User: My target is ferredoxin 1 from Pseudomonas putida: TFVVTDNCIKCKYTDCVEVCPVDCFYEGPNFLVIHPDECIDCALCEPECPAQAIFSEDEVPSGMENFIELNAELAEIWPNITERKDALPDAEEWDGKPGKIADLER

My starting design is a 76-residue minibinder: PLHYFSPAAVRRRSAAELERSLEMLREMFREIAAEMMRVLRRNGYIADDVRAEFRARIDELKDIYQLTRRLLRAMQ

The predicted pose of the binder on its target:
């Protein structure tokens, strides 16, 4: 599966949603997650993310392994998103800032 | 290669052949993704016209993937 990690938080560009062949993305107020059981491992979302926040499960950066379980949990709670939306208003300001999990809105 | 995946060709396939077609399509997606990642690493970005060409290829394969998956599900 693929995993959405920290840099998506407060950015939520949603370019990845548009290329997903199986619509396995789920959305919260300021973050996106991938449903690990619905994902087909096609890798298309990775190069499409402007925040470079999406990784194969095996390639998740050191220190971000908690996002693996977080994606699985939130995908069961949050609504499915199937079409691209505008990024959050301050996405460019927040893009590249570390430790944004403290800002995650459930 | 897309003639192999035409709607008429796909509709004639058995369940086992449709499963193989889905595997082939997943590999084709991965090849596109890898090509995009190489451009991104080499140049630091993907130019808009180049990204549009990748997206056209992706969109065509997505339609085929969704059709193939729908047909397989109907046989089960």

How does it sit on the target?

Model: All structures and binding outcomes here are computed, not measured. The binder lays helices 2 and 3 across a nonpolar patch bordered by acidic residues. On helix 2, F29 rests against target P21, C42 and L44, while A33, M36 and M37 cover target A43, L44 and E46 to E48. On helix 3, I58, Y65 and R69 meet target L44, I40 and V22, respectively. Binder R30, K62 and Q66 hydrogen-bond to the target's backbone, and R51 and R55 form salt bridges with target E48 and E18.

User: Is binding better after E23R, or not?

Model: Better, yes, by prediction. Binder position 23, on helix 2, has no lasting target contact as either residue. The target is acidic, so swapping negative charge for positive may help at a distance. This variant becomes the working design.

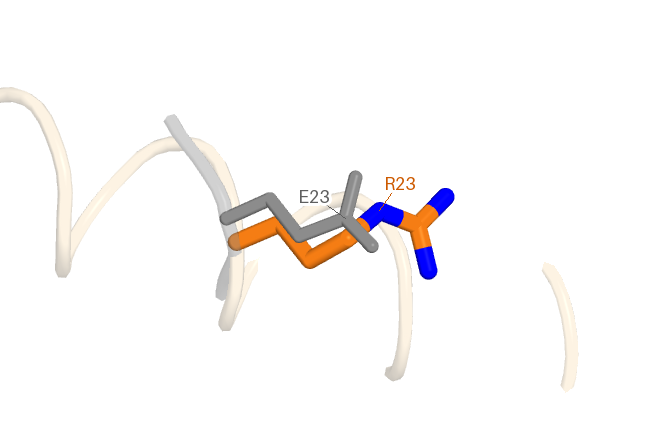
E23R, with the old side chain gray and the new one orange; target residues, blue in close-ups, are too distant to appear. Here and below, any dashes link polar atoms that lie close in one sampled model; some don't hold up in repeat predictions, and the text doesn't count them.

User: Would R26E/E31R/D59A be considered an affinity-maturing change?

Model: Yes, predicted affinity rises sharply. On helix 2, E26 lies against target I40 as R26 did. Position 31 on that helix and position 59 on helix 3 stay clear of the target. Elsewhere, binder R30 gains a hydrogen bond to the target's I40 backbone, Y65 reaches target P21, and R55 trades its salt bridge to target E18 for one to D15, leaving target V19. These adjustments may explain the gain, but no single substitution can be credited. All three carry forward.

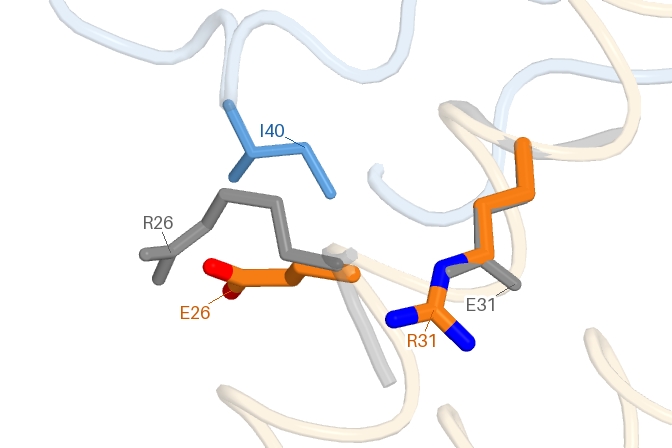
R26E and E31R, with target I40.

User: Tell me whether the V39T/L67R variant gains or loses affinity.

Model: It gains predicted affinity. Neither position 39 on helix 2 nor 67 on helix 3 holds a target contact before or after, but binder L40 now leans on target P47. A small packing shift or the added positive charge could be responsible. Both substitutions join the working design.

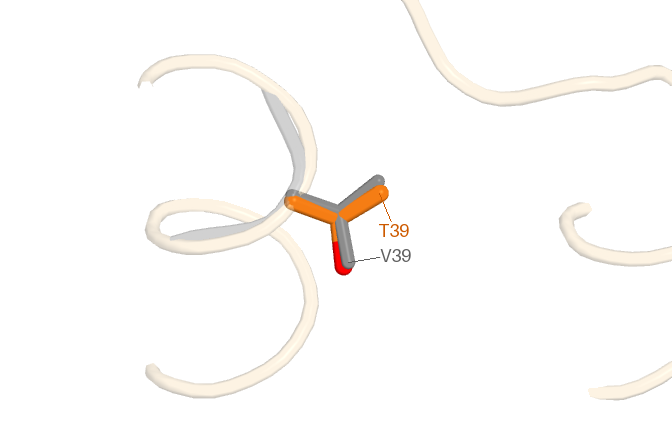
V39T, with no target residue near enough to draw.

User: Classify the effect of A9E/R42E/Y45R on affinity: enhancing, neutral, or detrimental?

Model: Neutral, as modelled. These positions, on helix 1, helix 2 and a loop, are off the interface in both versions. The binder becomes more negative without an evident cost, so net charge alone seems a poor guide. The working design stays as it is.

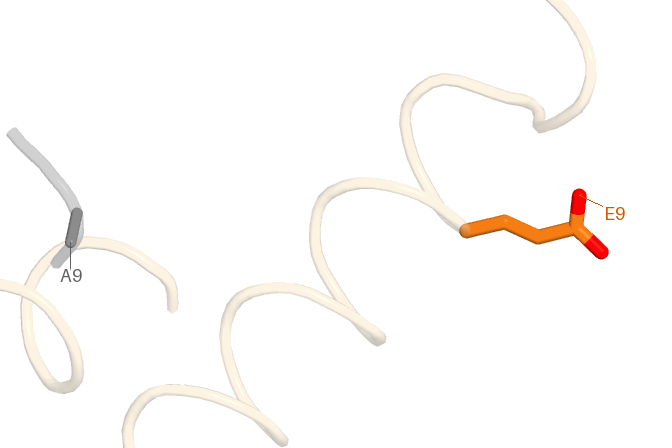
A9E, with the old binder overlaid on the new pose and no target residue in range.

User: I'm thinking about S21A for the binder. Worth it?

Model: Not for binding; no change is expected. Neither serine nor alanine engages the target from this helix 2 site. Binder K62 gains a salt bridge to target D23 while Y65 slips off target P21, effects that may offset each other. S21A is not kept.

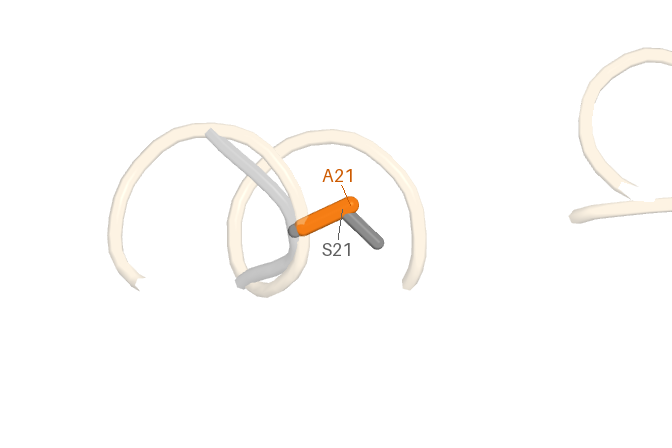
S21A, with no target residue close enough to show.

User: Is binding better after F29L/R31E, or not?

Model: No, it's predicted to be slightly worse. On helix 2, the smaller leucine keeps target P21 and L44 but no longer reaches C42, and position 31 remains out of contact. Binder L40 loses target P47, while R55 moves away from the like-charged target R84. Reduced packing or the restored negative charge could explain the dip. Neither substitution is kept.

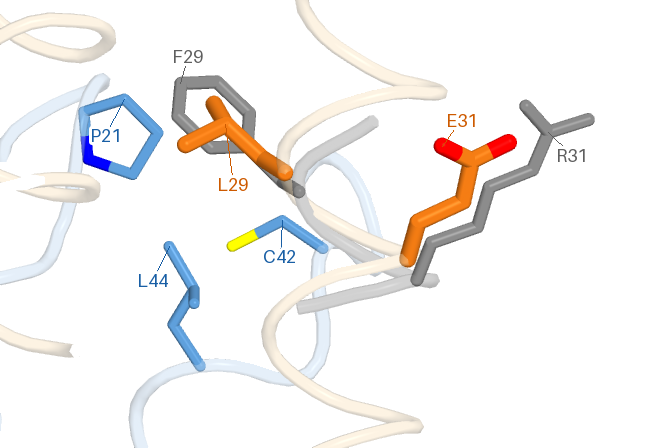
F29L and R31E, with target P21, C42 and L44.

User: Would V10L count as affinity-maturing?

Model: No, computed affinity stays flat. The larger side chain on helix 1 finds no steady target contact, just like valine. Binder Y65 loses target P21, apparently at little cost. The working design keeps V10.

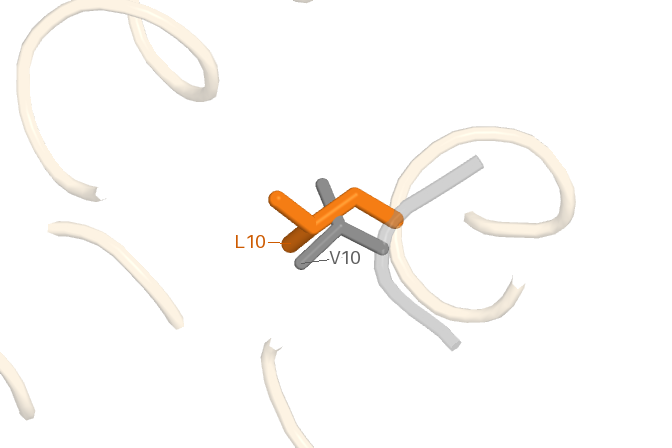
V10L, with no target residue within drawing distance.

User: Does F29Y/R51N/R69M gain or lose affinity?

Model: It loses a great deal, by prediction. Y29 keeps the ring's contacts with target P21, C42 and L44. On helix 3, however, R51 has a salt bridge to target E48 and a hydrogen bond to the target's P47 backbone, whereas the short, neutral N51 only grazes E48. M69 gives up target V22, and binder Q66 loses its bond to the target's P21 backbone. New salt bridges from binder R55 and K62 to target E18 and D23 do not make up the difference. Losing the arginines is a plausible cause, though the tyrosine hydroxyl could also hurt. The set is dropped.

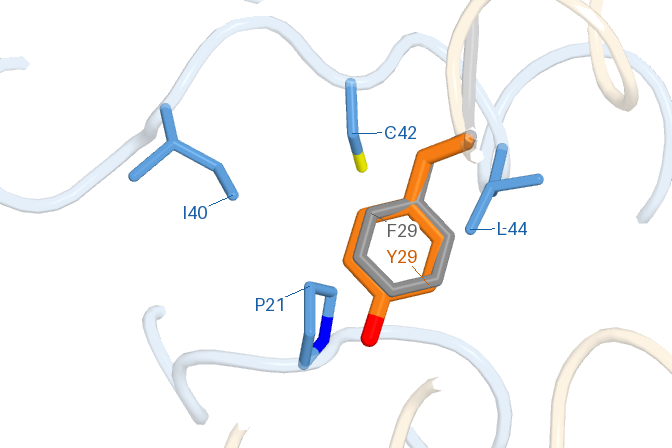
F29Y, with target P21, I40, C42 and L44.

User: Is F29N/L40W/R69S enhancing, neutral, or detrimental?

Model: Strongly detrimental, as modelled. Small, polar N29 retains target L44 but loses P21 and C42. Bulky W40, on helix 2, meets target Q52 instead of P47, and S69 falls short of target V22. Binder K62 again pairs with target D23. Uncovering the nonpolar patch probably explains the fall, though this step cannot divide the blame. None is carried forward.

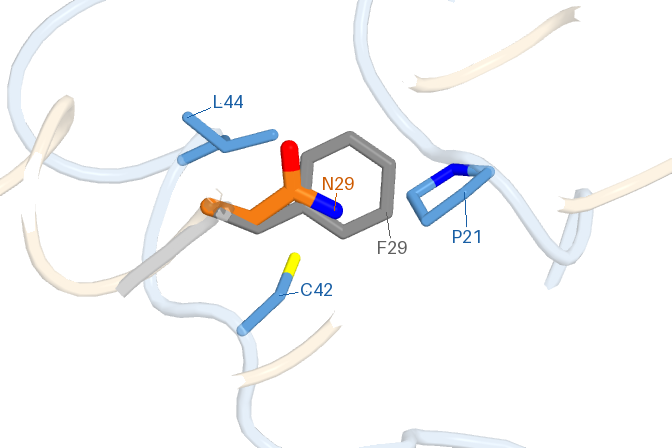
F29N, with target P21, C42 and L44.

User: How about M36L/Y65V? Worth it?

Model: Probably not; binding is predicted to fall steeply. In the working design, M36 on helix 2 covers target P47 and E48, and Y65 on helix 3 spans target P21, V22 and I40. The variant has no reliable modelled placement, so its contacts are unknown. Valine likely cannot span what the ring does, and branched leucine may fit less well than flexible methionine. Both are set aside.

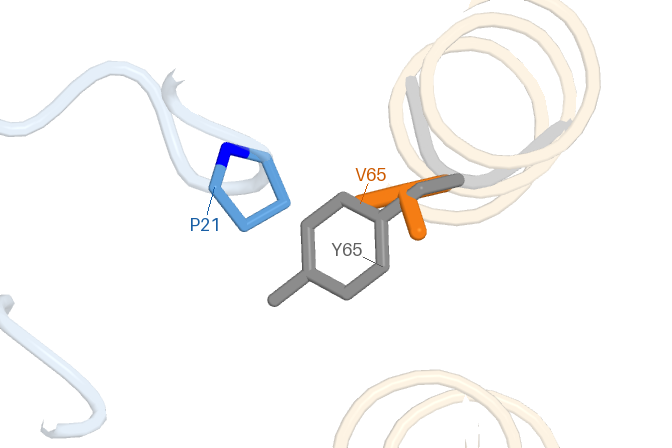
Y65V, with target P21 and the old binder overlaid on the new pose.

User: Is binding better after R55N, or not?

Model: Not better; it's predicted to be about unchanged. R55, on helix 3, forms salt bridges with target D15 and E48 but also sits near target R84. N55 only brushes E48, and binder M36 loses its contact with that target residue. Relief from repulsion may balance the lost attraction. R55 stays.

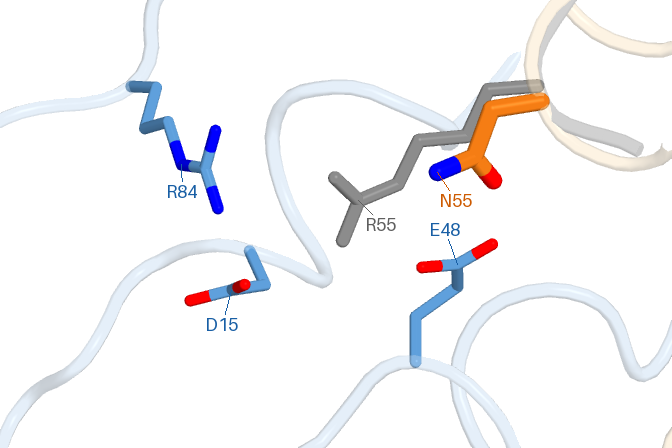
R55N, with target D15, E48 and R84.

User: Would L40W/I58F/R69W mature affinity?

Model: No, it severely erodes predicted affinity. Beforehand, L40 touches target P47, I58 on helix 3 fits against target V19 and L44, and R69 lies along target V22. With the three aromatics, the binder cannot be placed with confidence. Crowding is a reasonable guess, but there are no dependable new contacts to confirm it. The working design is unchanged.

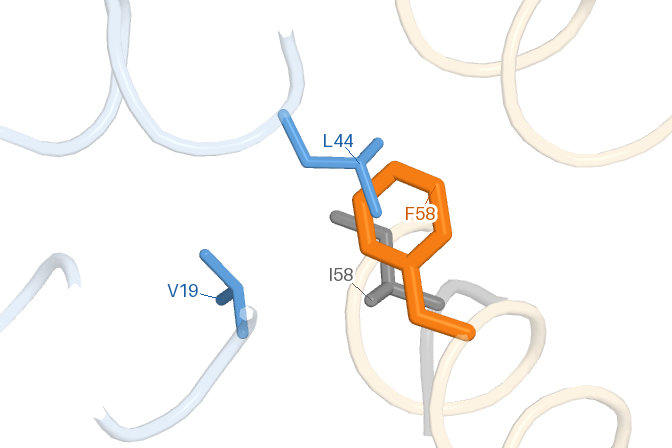
I58F, with target V19 and L44.

User: Tell me whether E26V/K62L gains or loses affinity.

Model: It is predicted to lose heavily. E26 rests on target I40, while K62, on helix 3, hydrogen-bonds to the backbone of target E18 and C20 and lies against C20 and P21. How the variant docks is uncertain. Leucine's side chain cannot donate those hydrogen bonds, which makes it a suspect, although valine's low helix propensity may contribute. Neither is adopted.

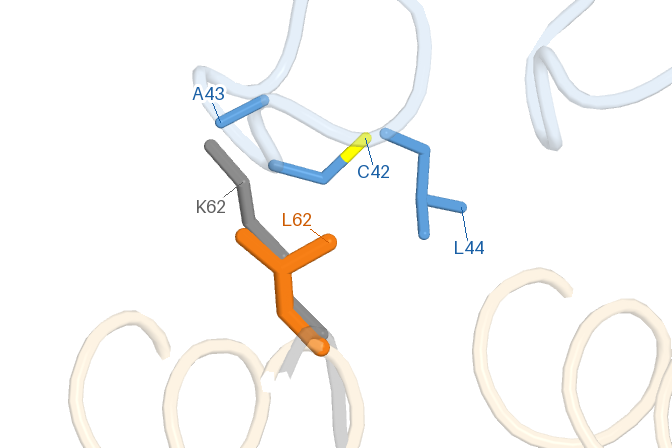
K62L, with target C42, A43 and L44 and the old binder overlaid on the new pose.

User: Classify M36Y: enhancing, neutral, or detrimental?

Model: Detrimental, by a large predicted margin. Methionine packs against target P47 and E48; tyrosine keeps P47 and hydrogen-bonds to E48. Binder F54 gains target L44 and E48, and R55 pairs with target E18. Yet along helix 2, F29 loses target C42, I32 loses target L44, and M37 loses target E46. The rigid ring seems to unsettle that helix's fit, outweighing the new contacts. M36 stays.

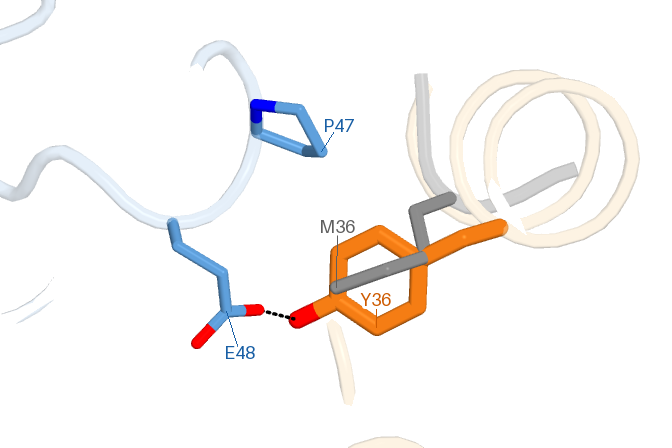
M36Y, with target P47 and E48.

User: Which design is best overall, and what does this target want?

Model: The working design carrying E23R/R26E/E31R/V39T/D59A/L67R has a confidently modelled interface and is predicted to bind far better than the start.

Its sequence is: PLHYFSPAAVRRRSAAELERSLRMLEEMFRRIAAEMMRTLRRNGYIADDVRAEFRARIAELKDIYQRTRRLLRAMQ

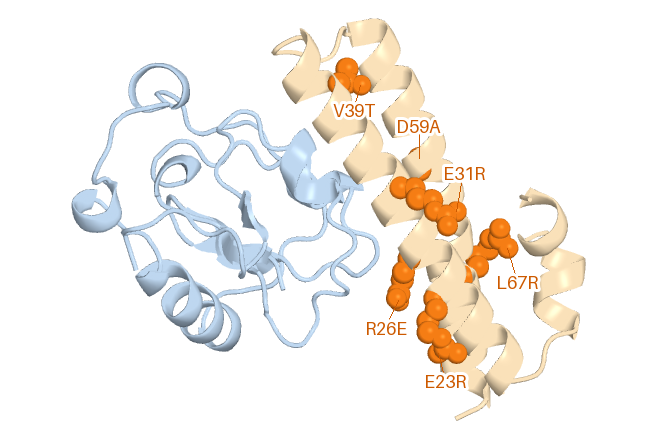
The final complex, with the target pale blue, the binder pale orange and side chains that differ from the start as orange spheres.

The predictions favor a closely fitted, largely nonpolar face over target P21, I40, C42, L44 and P47, supplied by binder F29, I32, A33, M36, M37, L40, I58 and Y65. The clearest preference is for flexible methionine over tyrosine at 36. Combined substitutions suggest, less firmly, keeping phenylalanine at 29, an aromatic ring at 65 and medium-sized aliphatic side chains at 40 and 58.

Around that face, the predictions favor long, basic side chains: R30 and K62 for the target's backbone, R51 for target E48, and R69 against target V22. Binder position 55 is more forgiving. The predicted gains come from sets of substitutions lying mostly outside the interface, each adding net positive charge, although charge does not explain every result. The favored approach is to tune those outer positions while avoiding extra bulk in the packed face, smaller replacements for its rings, and loss of the side chains that bond to the target's backbone.